# Fitting a nanobody to an acidic surface of 3-dehydroquinate dehydratase

A surface that mixes carboxylates with aromatic rings poses a chemical problem: a binder must cover the nonpolar groups without leaving the charges cut off from both water and polar partners. This largely helical site on 3-dehydroquinate dehydratase from Pyrococcus abyssi presented such a mixture. All structures and binding outcomes described here came from computation, not experiment.

Target sequence: MIATVILADSIKEAIEKIKSSSSDLYELRADSLKDYSKLELLEPYSEKLVVTIRSKDEGGFKELSDEKRLELYSKFLEIKPRYVDVEFRSKIKDEVMEIAKRVGSRVILSYHNFRETPPFGVLYNLLEDMESEGADIVKIVTHASSPKDNIRIIRLYEFADNLIAFCMGSKGKISRIFSSMYSPITYVALDKKAAPGQLTLEELRVILKILGEGR

Starting nanobody: QVQLVETGGGLVQPGGSLRLSCTASGFTLDMGEMNWVRQAPGKGLEWLSGITIARGRTSYADSVKGRFTISRDNAKNTLYLQMNSLQPDDTAVYFCARATKLGRWGNLGGLDYWGQGTQVTVSS

Backbone model:
């Protein structure tokens, strides 16, 4: 499934962006929102939503206390989005996962390392620990300092089926392409202003067509 | 060639204890999950317990929780099952089995390598 990443100031703007695009899923980066009013208007889109309230420490747009993040997760989970993303290292992880289980939303358990790609043994131990938490999808994102980093992150796919694993940065593009073939969810940018190493929907379509993975 | 060999089965009286061993050859126990599964006479397969090899995280079926203990010794390429308070209903062939992929607790379809089994008989 392809997930288009949605950044917006308001719920109304998020819906407009959802309506203006065609994707299997939409990741609402709710940490981008300036106004959370009327979030119930998202309910018609709930079966295609991935709700992410990214912590600042793992690349979020704003500082939110653990108490405020949990309050927001609880509100978004009332509309029963298809997925919710919460960080493995978050102190609210267990509470968010419990609410998600109760309402029938699936959990993406995520980890981000913006500095490097650790040795494979470290990545493997991380995968094992994250898998033990009972999430529906494990997401491990690192930073590629060299092209060889892609090899270490890709190897994780030998050991998990419901895995999203890739490197950020311009040197990590190979791992993003590989991830698009084996991950349950592939994230794309809405337009050409994608972050370094991030694929647009158009770029992903061209690559998958070349690889024979197109529809 | 990958092989798993179970040992330590036998005849024991009700309330007794046994320790099963499973030794791997043809690969090193360093990654994946190891499991114990049993098959009672005339019954289907029952998953009992699993352990993650690298981190040693464990899980147990309710039927054996508190009585059975899974462990491993990675240096010896060996998996163990300590079975205490054995009852006649524990009579079965006991298998060790490996999953290459993580997150397979209780999922027999994810077990990609199996041993030959060892017989445990609990009888007075």
């Amino acid at each position: 499934m392809i997930a288009t990443v949605i950044l917006a100031d308001s719920i109304k703007e998020a819906i407009e962006k959802i309506k203006s695009s065609s994707s299997d899923l939409y990741e609402l980066r709710a940490d981008s929102l300036k106004d959370y009013s009327k979030l119930e208007l998202l309910e018609p889109y709930s079966e295609k939503l991935v709700v992410t309230i990214r912590s600042k420490d793992e690349g979020g747009f704003k500082e939110l206390s653990d108490e405020k993040r949990l309050e927001l997760y609880s509100k978004f989970l009332e509309i029963k989005p298809r997925y919710v993303d919460v960080e493995f290292r978050s102190k609210i992880k267990d509470e968010v996962m419990e609410i998600a289980k109760r309402v029938g939303s699936r959990v993406i358990l995520s980890y981000h390392n913006f500095r490097e790609t650790p040795p494979f043994g470290v990545l493997y131990n991380l995968l094992e620990d994250m898998e033990s938490e009972g999430a529906d999808i494990v997401k491990i994102v690192t930073h590629a300092s060299s092209p060889k980093d892609n090899i270490r992150i890709i190897r994780l796919y030998e050991f998990a089926d419901n895995l999203i694993a890739f490197c950020m940065g311009s040197k990590g593009k190979i791992s993003r392409i590989f991830s698009s073939m084996y991950s349950p969810i592939t994230y794309v940018a809405l337009d050409k202003k994608a972050a370094p190493g991030q694929l647009t929907l158009e770029e992903l379509r061209v690559i998958l067509k070349i690889l024979g993975e197109g529809r | 060639q990958v092989q798993l060999v179970e040992t330590g089965g036998g005849l024991v009286q009700p309330g007794g204890s046994l320790r099963l061993s499973c030794t791997a050859s043809g690969f090193t126990l360093d990654m994946g999950e190891m499991n114990w599964v049993r098959q009672a006479p005339g019954k289907g397969l029952e998953w009992l317990s699993g352990i993650t090899i690298a981190r040693g995280r464990t899980s147990y079926a309710d039927s054996v929780k508190g009585r059975f203990t899974i462990s491993r010794d990675n240096a010896k390429n060996t998996l163990y099952l300590q079975m205490n308070s054995l009852q006649p209903d524990d009579t079965a062939v006991y298998f060790c089995a490996r999953a290459t992929k993580l997150g397979r607790w209780g999922n027999l379809g994810g077990l990609d390598y199996w041993g030959q089994g060892t017989q445990v008989t609990v009888s007075s």

Residues are numbered sequentially along each chain, not by an antibody scheme. Initially, the binder's CDR1 loop lay against the target's Phe120, Tyr124 and Phe159, while CDR2 met Glu128 and Asp129, and CDR3 reached from Tyr124 to Asp161. Each candidate was made from, and compared with, the working design, meaning the best so far.

## 1. M31L and I53L

Combining M31L in CDR1 with I53L in CDR2 gave a large predicted loss. The binder's Met31 had rested against the target's aromatic patch, whereas Ile53 had only grazed target Glu128. Afterward, the nanobody could not be placed reliably. Both edits preserved hydrophobicity, so shape may have mattered, but neither could be blamed individually.

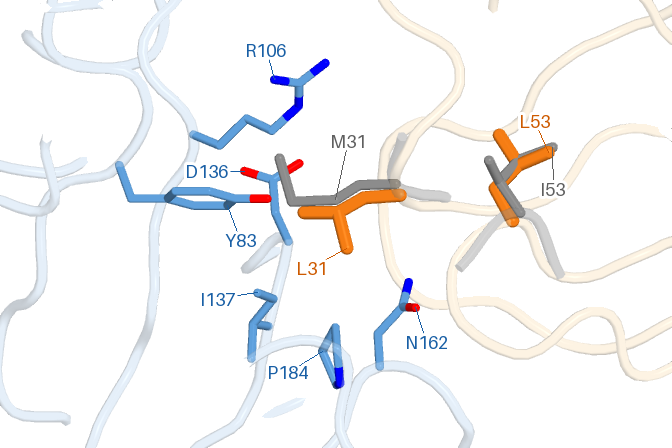
M31L and I53L near target Tyr83, Arg106 and Asp136, with the old binder overlaid on the new pose, old side chains gray, new ones orange and target residues blue. Here and below, any dashes link polar atoms that lie close in one sampled model; the description keeps to bonds found in a majority of the models.

## 2. D30N, T52Y and A54P

The calculation strongly disfavored D30N in CDR1 with T52Y and A54P in CDR2. The binder's Asp30 had lacked a steady partner, but Thr52 and the backbone of Ala54 had both hydrogen-bonded to target Glu128. Tyrosine is much bulkier than threonine, and proline has no backbone NH to donate. Either might have disrupted that arrangement, although no dependable pose emerged to show it.

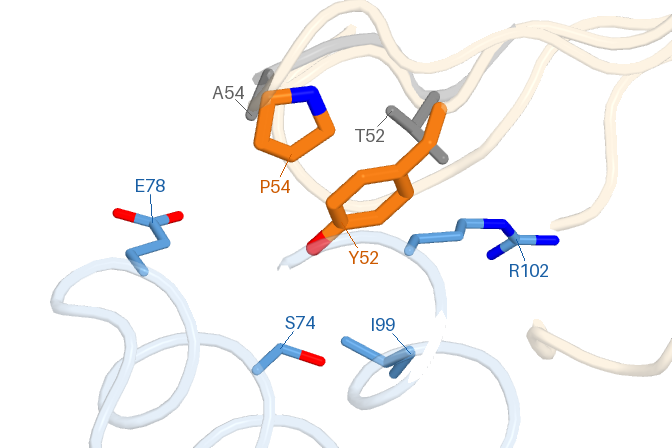
T52Y and A54P with target Ser74, Glu78, Ile99 and Arg102, the old binder overlaid on the new pose.

## 3. M31I, T52K and T100Y

With one edit in each CDR, the candidate carrying M31I, T52K and T100Y was a far poorer predicted binder. The binder's Met31 and Thr100 had both touched target Phe159, while Thr52 had engaged Glu128. Lysine might seem a natural partner for glutamate, but opposite charges also need suitable geometry. The new placement was too uncertain to reveal a cause.

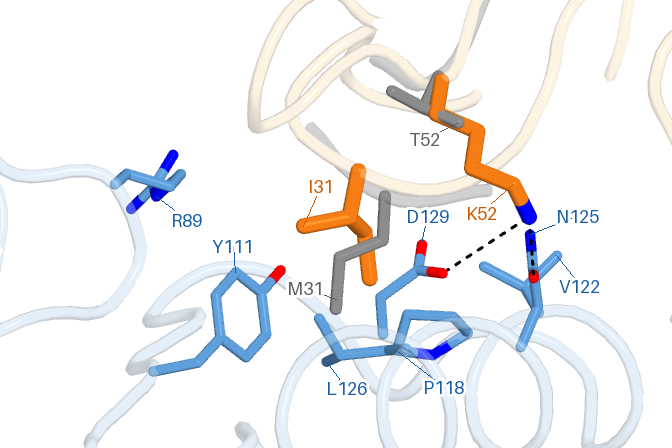
M31I and T52K with target Tyr111, Val122 and Asp129, the old binder superimposed on the new pose.

## 4. L102I

L102I, in CDR3, was probably disfavored by the calculation. Isoleucine kept leucine's contacts with target Leu127, Glu128 and Glu131, and its main-chain hydrogen bond to Phe159, but no longer reached Tyr124. The binder's Arg57 and Lys101 gained contacts, apparently without compensating. Branching closer to the backbone may have made isoleucine a less comfortable fit. The starting sequence remained the working design.

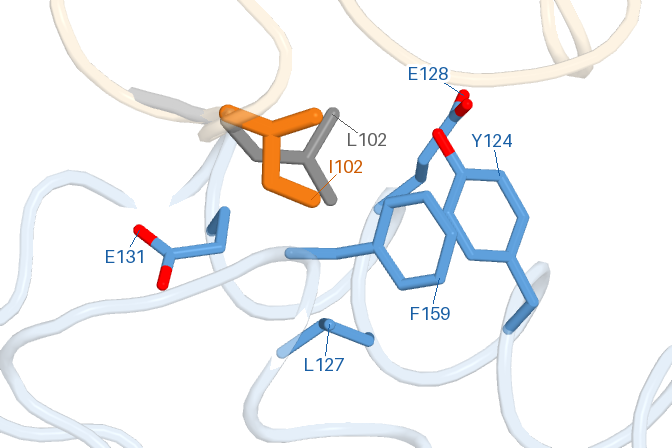
L102I among target Tyr124, Leu127, Glu128, Glu131 and Phe159.

## 5. M31P and R55G

A large predicted loss followed M31P in CDR1 and R55G in CDR2. The binder's Arg55 had lain along target Asn125, Glu128 and Asp129, forming a salt bridge with the last. Glycine removed that side chain, while proline constrained the loop facing the aromatic patch. Either change could have explained the absence of a trustworthy pose.

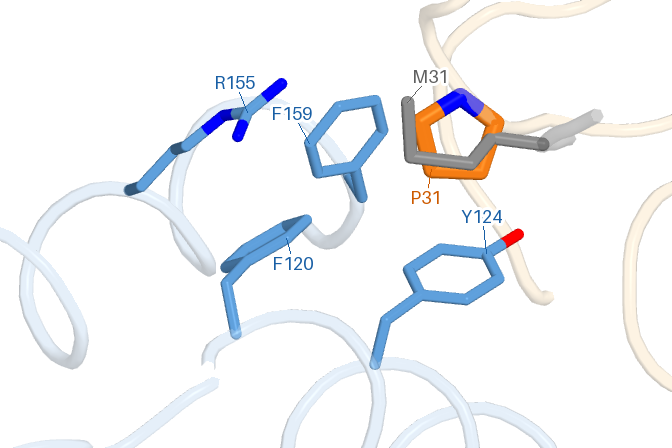
M31P with target Phe120, Tyr124, Arg155 and Phe159.

## 6. M31Y, T52N and R57Y

Together, M31Y in CDR1 and T52N and R57Y in CDR2 were heavily disfavored by the calculation. The binder's Arg57 had formed a salt bridge with target Asp129, which neutral tyrosine could not reproduce. However, residues facing the aromatic patch and Glu128 also changed, and the modelled complex was too uncertain to separate the effects.

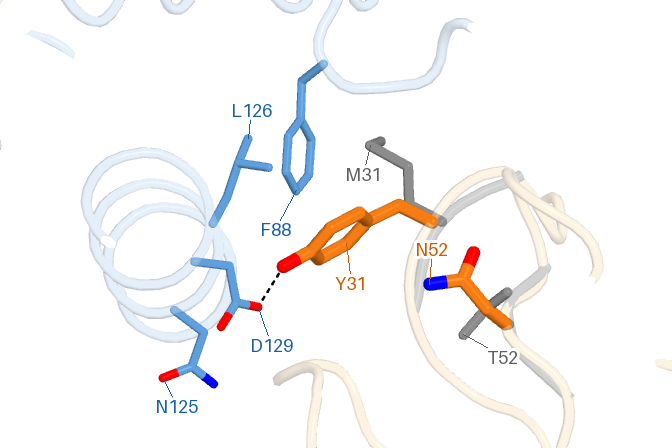
M31Y and T52N with target Phe88, Asn125, Leu126 and Asp129, the old binder overlaid on the new pose.

## 7. M31H and L102I

Pairing M31H with L102I produced a better predicted binder. In CDR1, His31 retained contact with target Tyr124 and Phe159 but gave up Phe120; in CDR3, Ile102 again lost Tyr124. Because L102I alone had probably been unfavorable, histidine was the likely source of the gain. Its compact, polar ring may have suited these aromatic neighbors, though the contacts alone did not explain the improvement. Both edits entered the working design.

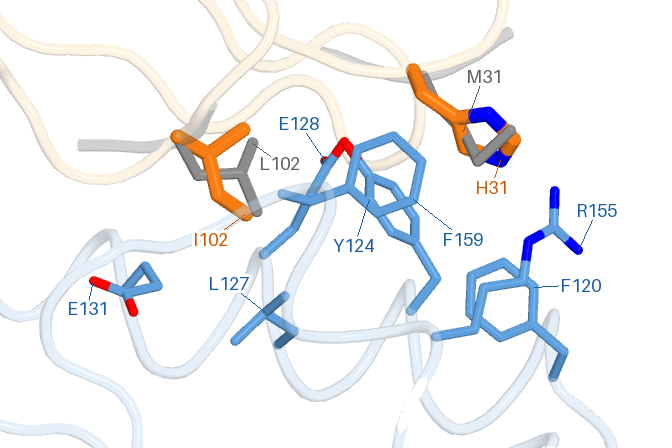
M31H and L102I with target Phe120, Tyr124, Leu127, Glu128 and Phe159.

## 8. H31G, A54I and R104S

The combination of H31G, A54I and R104S, spanning all three CDRs, brought a steep predicted loss. Glycine removed the ring beside target Tyr124 and Phe159, isoleucine added branched bulk near Glu128, and serine removed the charge paired with Asp161. Each was a plausible cost, but no reliable placement remained to distinguish them.

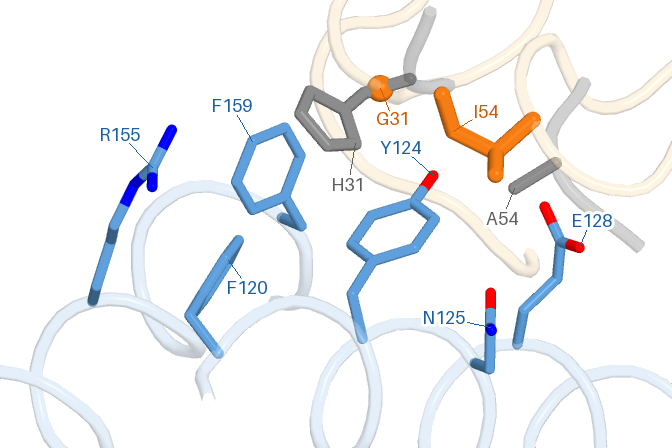
H31G and A54I with target Tyr124, Asn125, Glu128 and Phe159.

## 9. G32I and I102W

G32I in CDR1 and I102W in CDR3 made a much poorer predicted binder. The binder's Gly32 and Ile102 had formed backbone hydrogen bonds to target Tyr124 and Phe159, respectively. Such bonds require close approach, which larger side chains may have obstructed. With the new pose unresolved, crowding remained an inference.

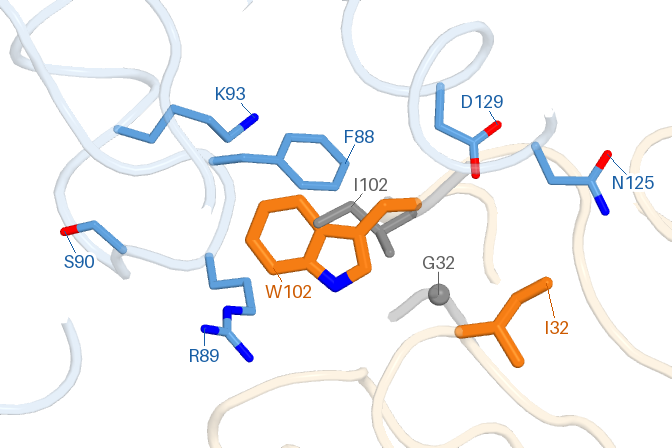
G32I and I102W with target Phe88, Arg89, Asn125 and Asp129, the old binder superimposed on the new pose.

## 10. E33R, A54R and W105P

The calculation favored E33R, A54R and W105P, one in each CDR. The binder's Arg33 brushed target Glu131 and Ser132, where Glu33 had made no lasting contact. Arg54 kept alanine's interactions and added packing against target Glu128, and Pro105 settled against Ser132, which tryptophan had only skimmed.

Elsewhere, the binder's Ile102 reached target Tyr124, while Arg104 met Gly134 and switched its salt bridge from Asp161 to Asp136. Added positive charge plausibly suited this acidic surface, but no edit was isolated. All three were carried forward.

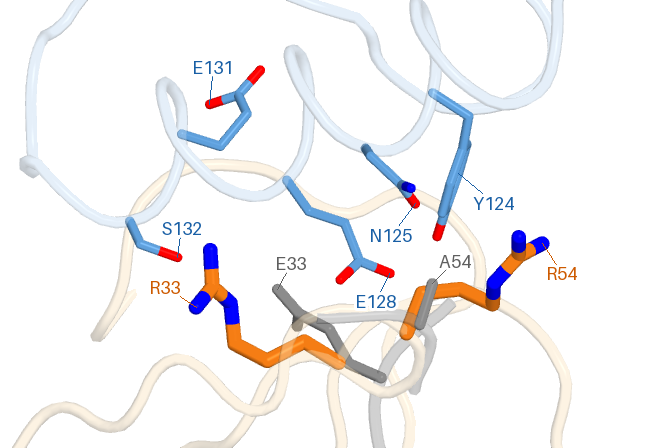
E33R and A54R with target Tyr124, Asn125, Glu128, Glu131 and Ser132.

## 11. I102L

Restoring leucine in CDR3 with I102L yielded a slight predicted gain. Both isomers touched the same target residues, now including Tyr124, so reaching that ring could not fully explain the preference. The binder's Arg33 also acquired a hydrogen bond to the backbone of target Glu131, suggesting a subtle adjustment in fit. This candidate became the working design.

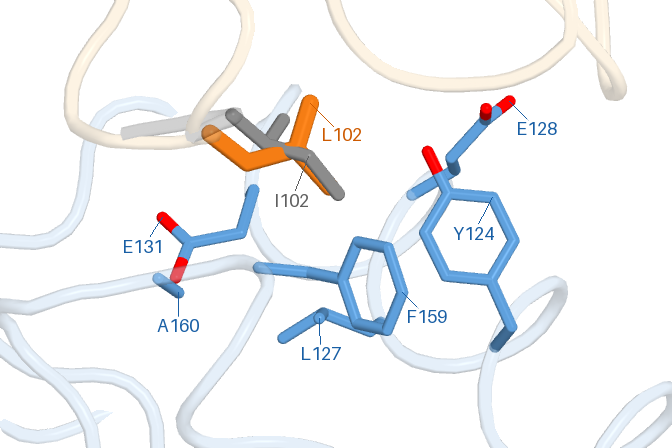
I102L among target Tyr124, Leu127, Glu128, Glu131 and Phe159.

## 12. R54P

On its own, R54P in CDR2 was strongly disfavored by the calculation. Pro54 lost both the packing and the backbone hydrogen bond with target Glu128, and scarcely reached Tyr124. Neighboring Arg55 lost its own backbone bond to Glu128, and Arg33 lost its bond to Glu131. New interactions, including a salt bridge from Arg55 to Glu128, did not compensate. The likely lesson was that this carboxylate depended on well-aligned backbone donors, which proline disrupted.

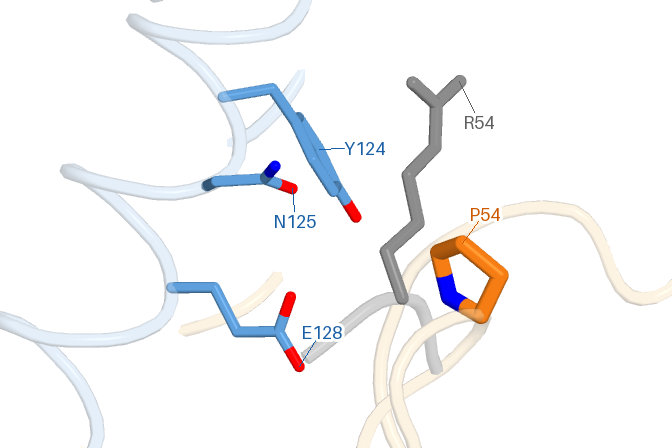
R54P with target Tyr124, Asn125 and Glu128.

## 13. H31Y, R54P and R55G

The candidate bearing H31Y, R54P and R55G was a far poorer predicted binder. It repeated the proline substitution, removed the side chain of Arg55 that had paired with target Asp129, and enlarged the CDR1 ring facing Tyr124 and Phe159. No credible pose resulted. Since R54P alone had been costly, this said little about the other edits.

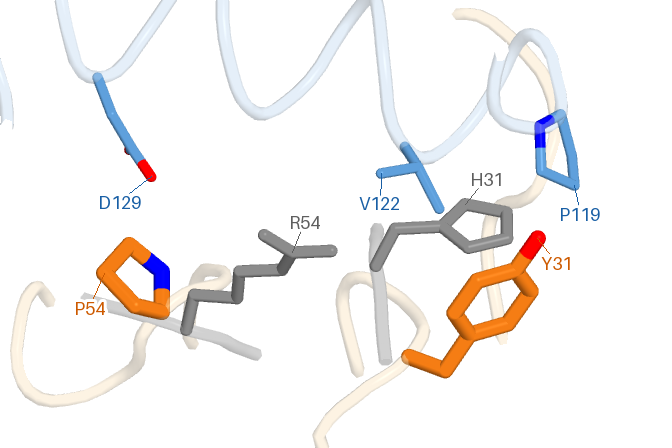
H31Y and R54P with target Pro119, Val122 and Asp129, the old binder overlaid on the new pose.

## 14. R104V

R104V in CDR3 left predicted binding essentially unchanged. Arginine had touched target Gly134 and formed a salt bridge with Asp136. Valine simply rested against Asp136, while the binder's Lys101 gained contact with target Glu158. The salt bridge may have contributed little, as often happens when water competes for charges. The working design kept Arg104.

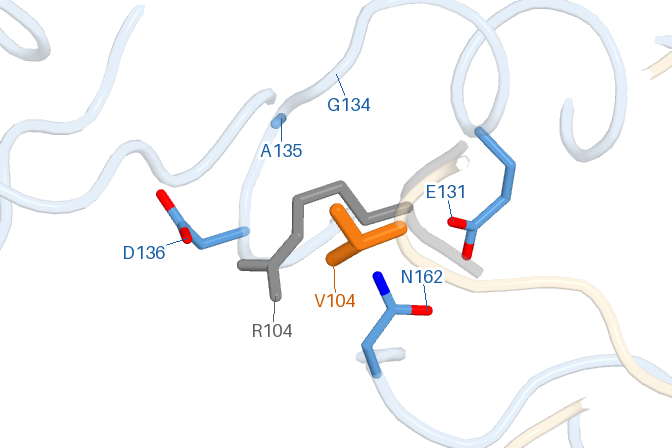
R104V with target Glu131, Gly134, Ala135, Asp136 and Asn162.

## The resulting design

Candidate 11 was the best overall and a far better predicted binder than the start, with a confidently modelled interface. It carried M31H, E33R, A54R and W105P, with position 102 back to leucine.

Final sequence: QVQLVETGGGLVQPGGSLRLSCTASGFTLDHGRMNWVRQAPGKGLEWLSGITIRRGRTSYADSVKGRFTISRDNAKNTLYLQMNSLQPDDTAVYFCARATKLGRPGNLGGLDYWGQGTQVTVSS

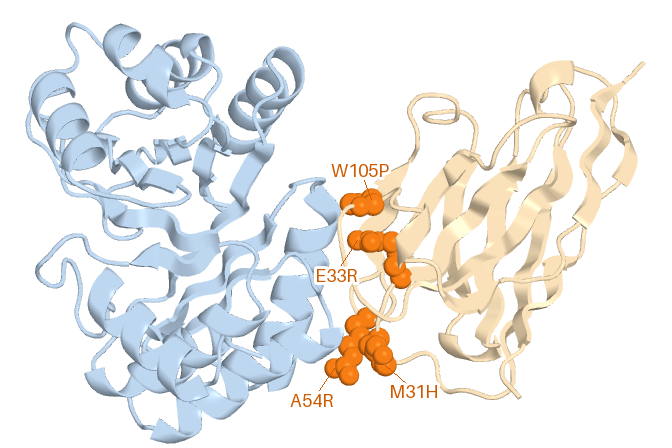
The final complex, with the target pale blue, the binder pale orange and side chains differing from the start as orange spheres.

## What this target wants from a binder

The predictions favored moderately sized side chains against the target's Tyr124 and Phe159: histidine at binder position 31 and leucine, narrowly over isoleucine, at 102. Backbone hydrogen bonds from Gly32 and Leu102 accompanied that packing.

Around target Glu128, they favored retaining the binder's Thr52 and the backbone donors at 54 and 55. The preferred design met the wider acidic surface with arginines at 33, 54, 55 and 57 and lysine at 101, and set Pro105 against target Ser132, although these contributions were not separated. Position 104 tolerated valine.

The clearest thing to avoid was proline at 54. Larger residues at 32 and 52, tryptophan at 102, and removal of Arg55 or Arg57 also accompanied large predicted losses, but were tested only alongside other edits.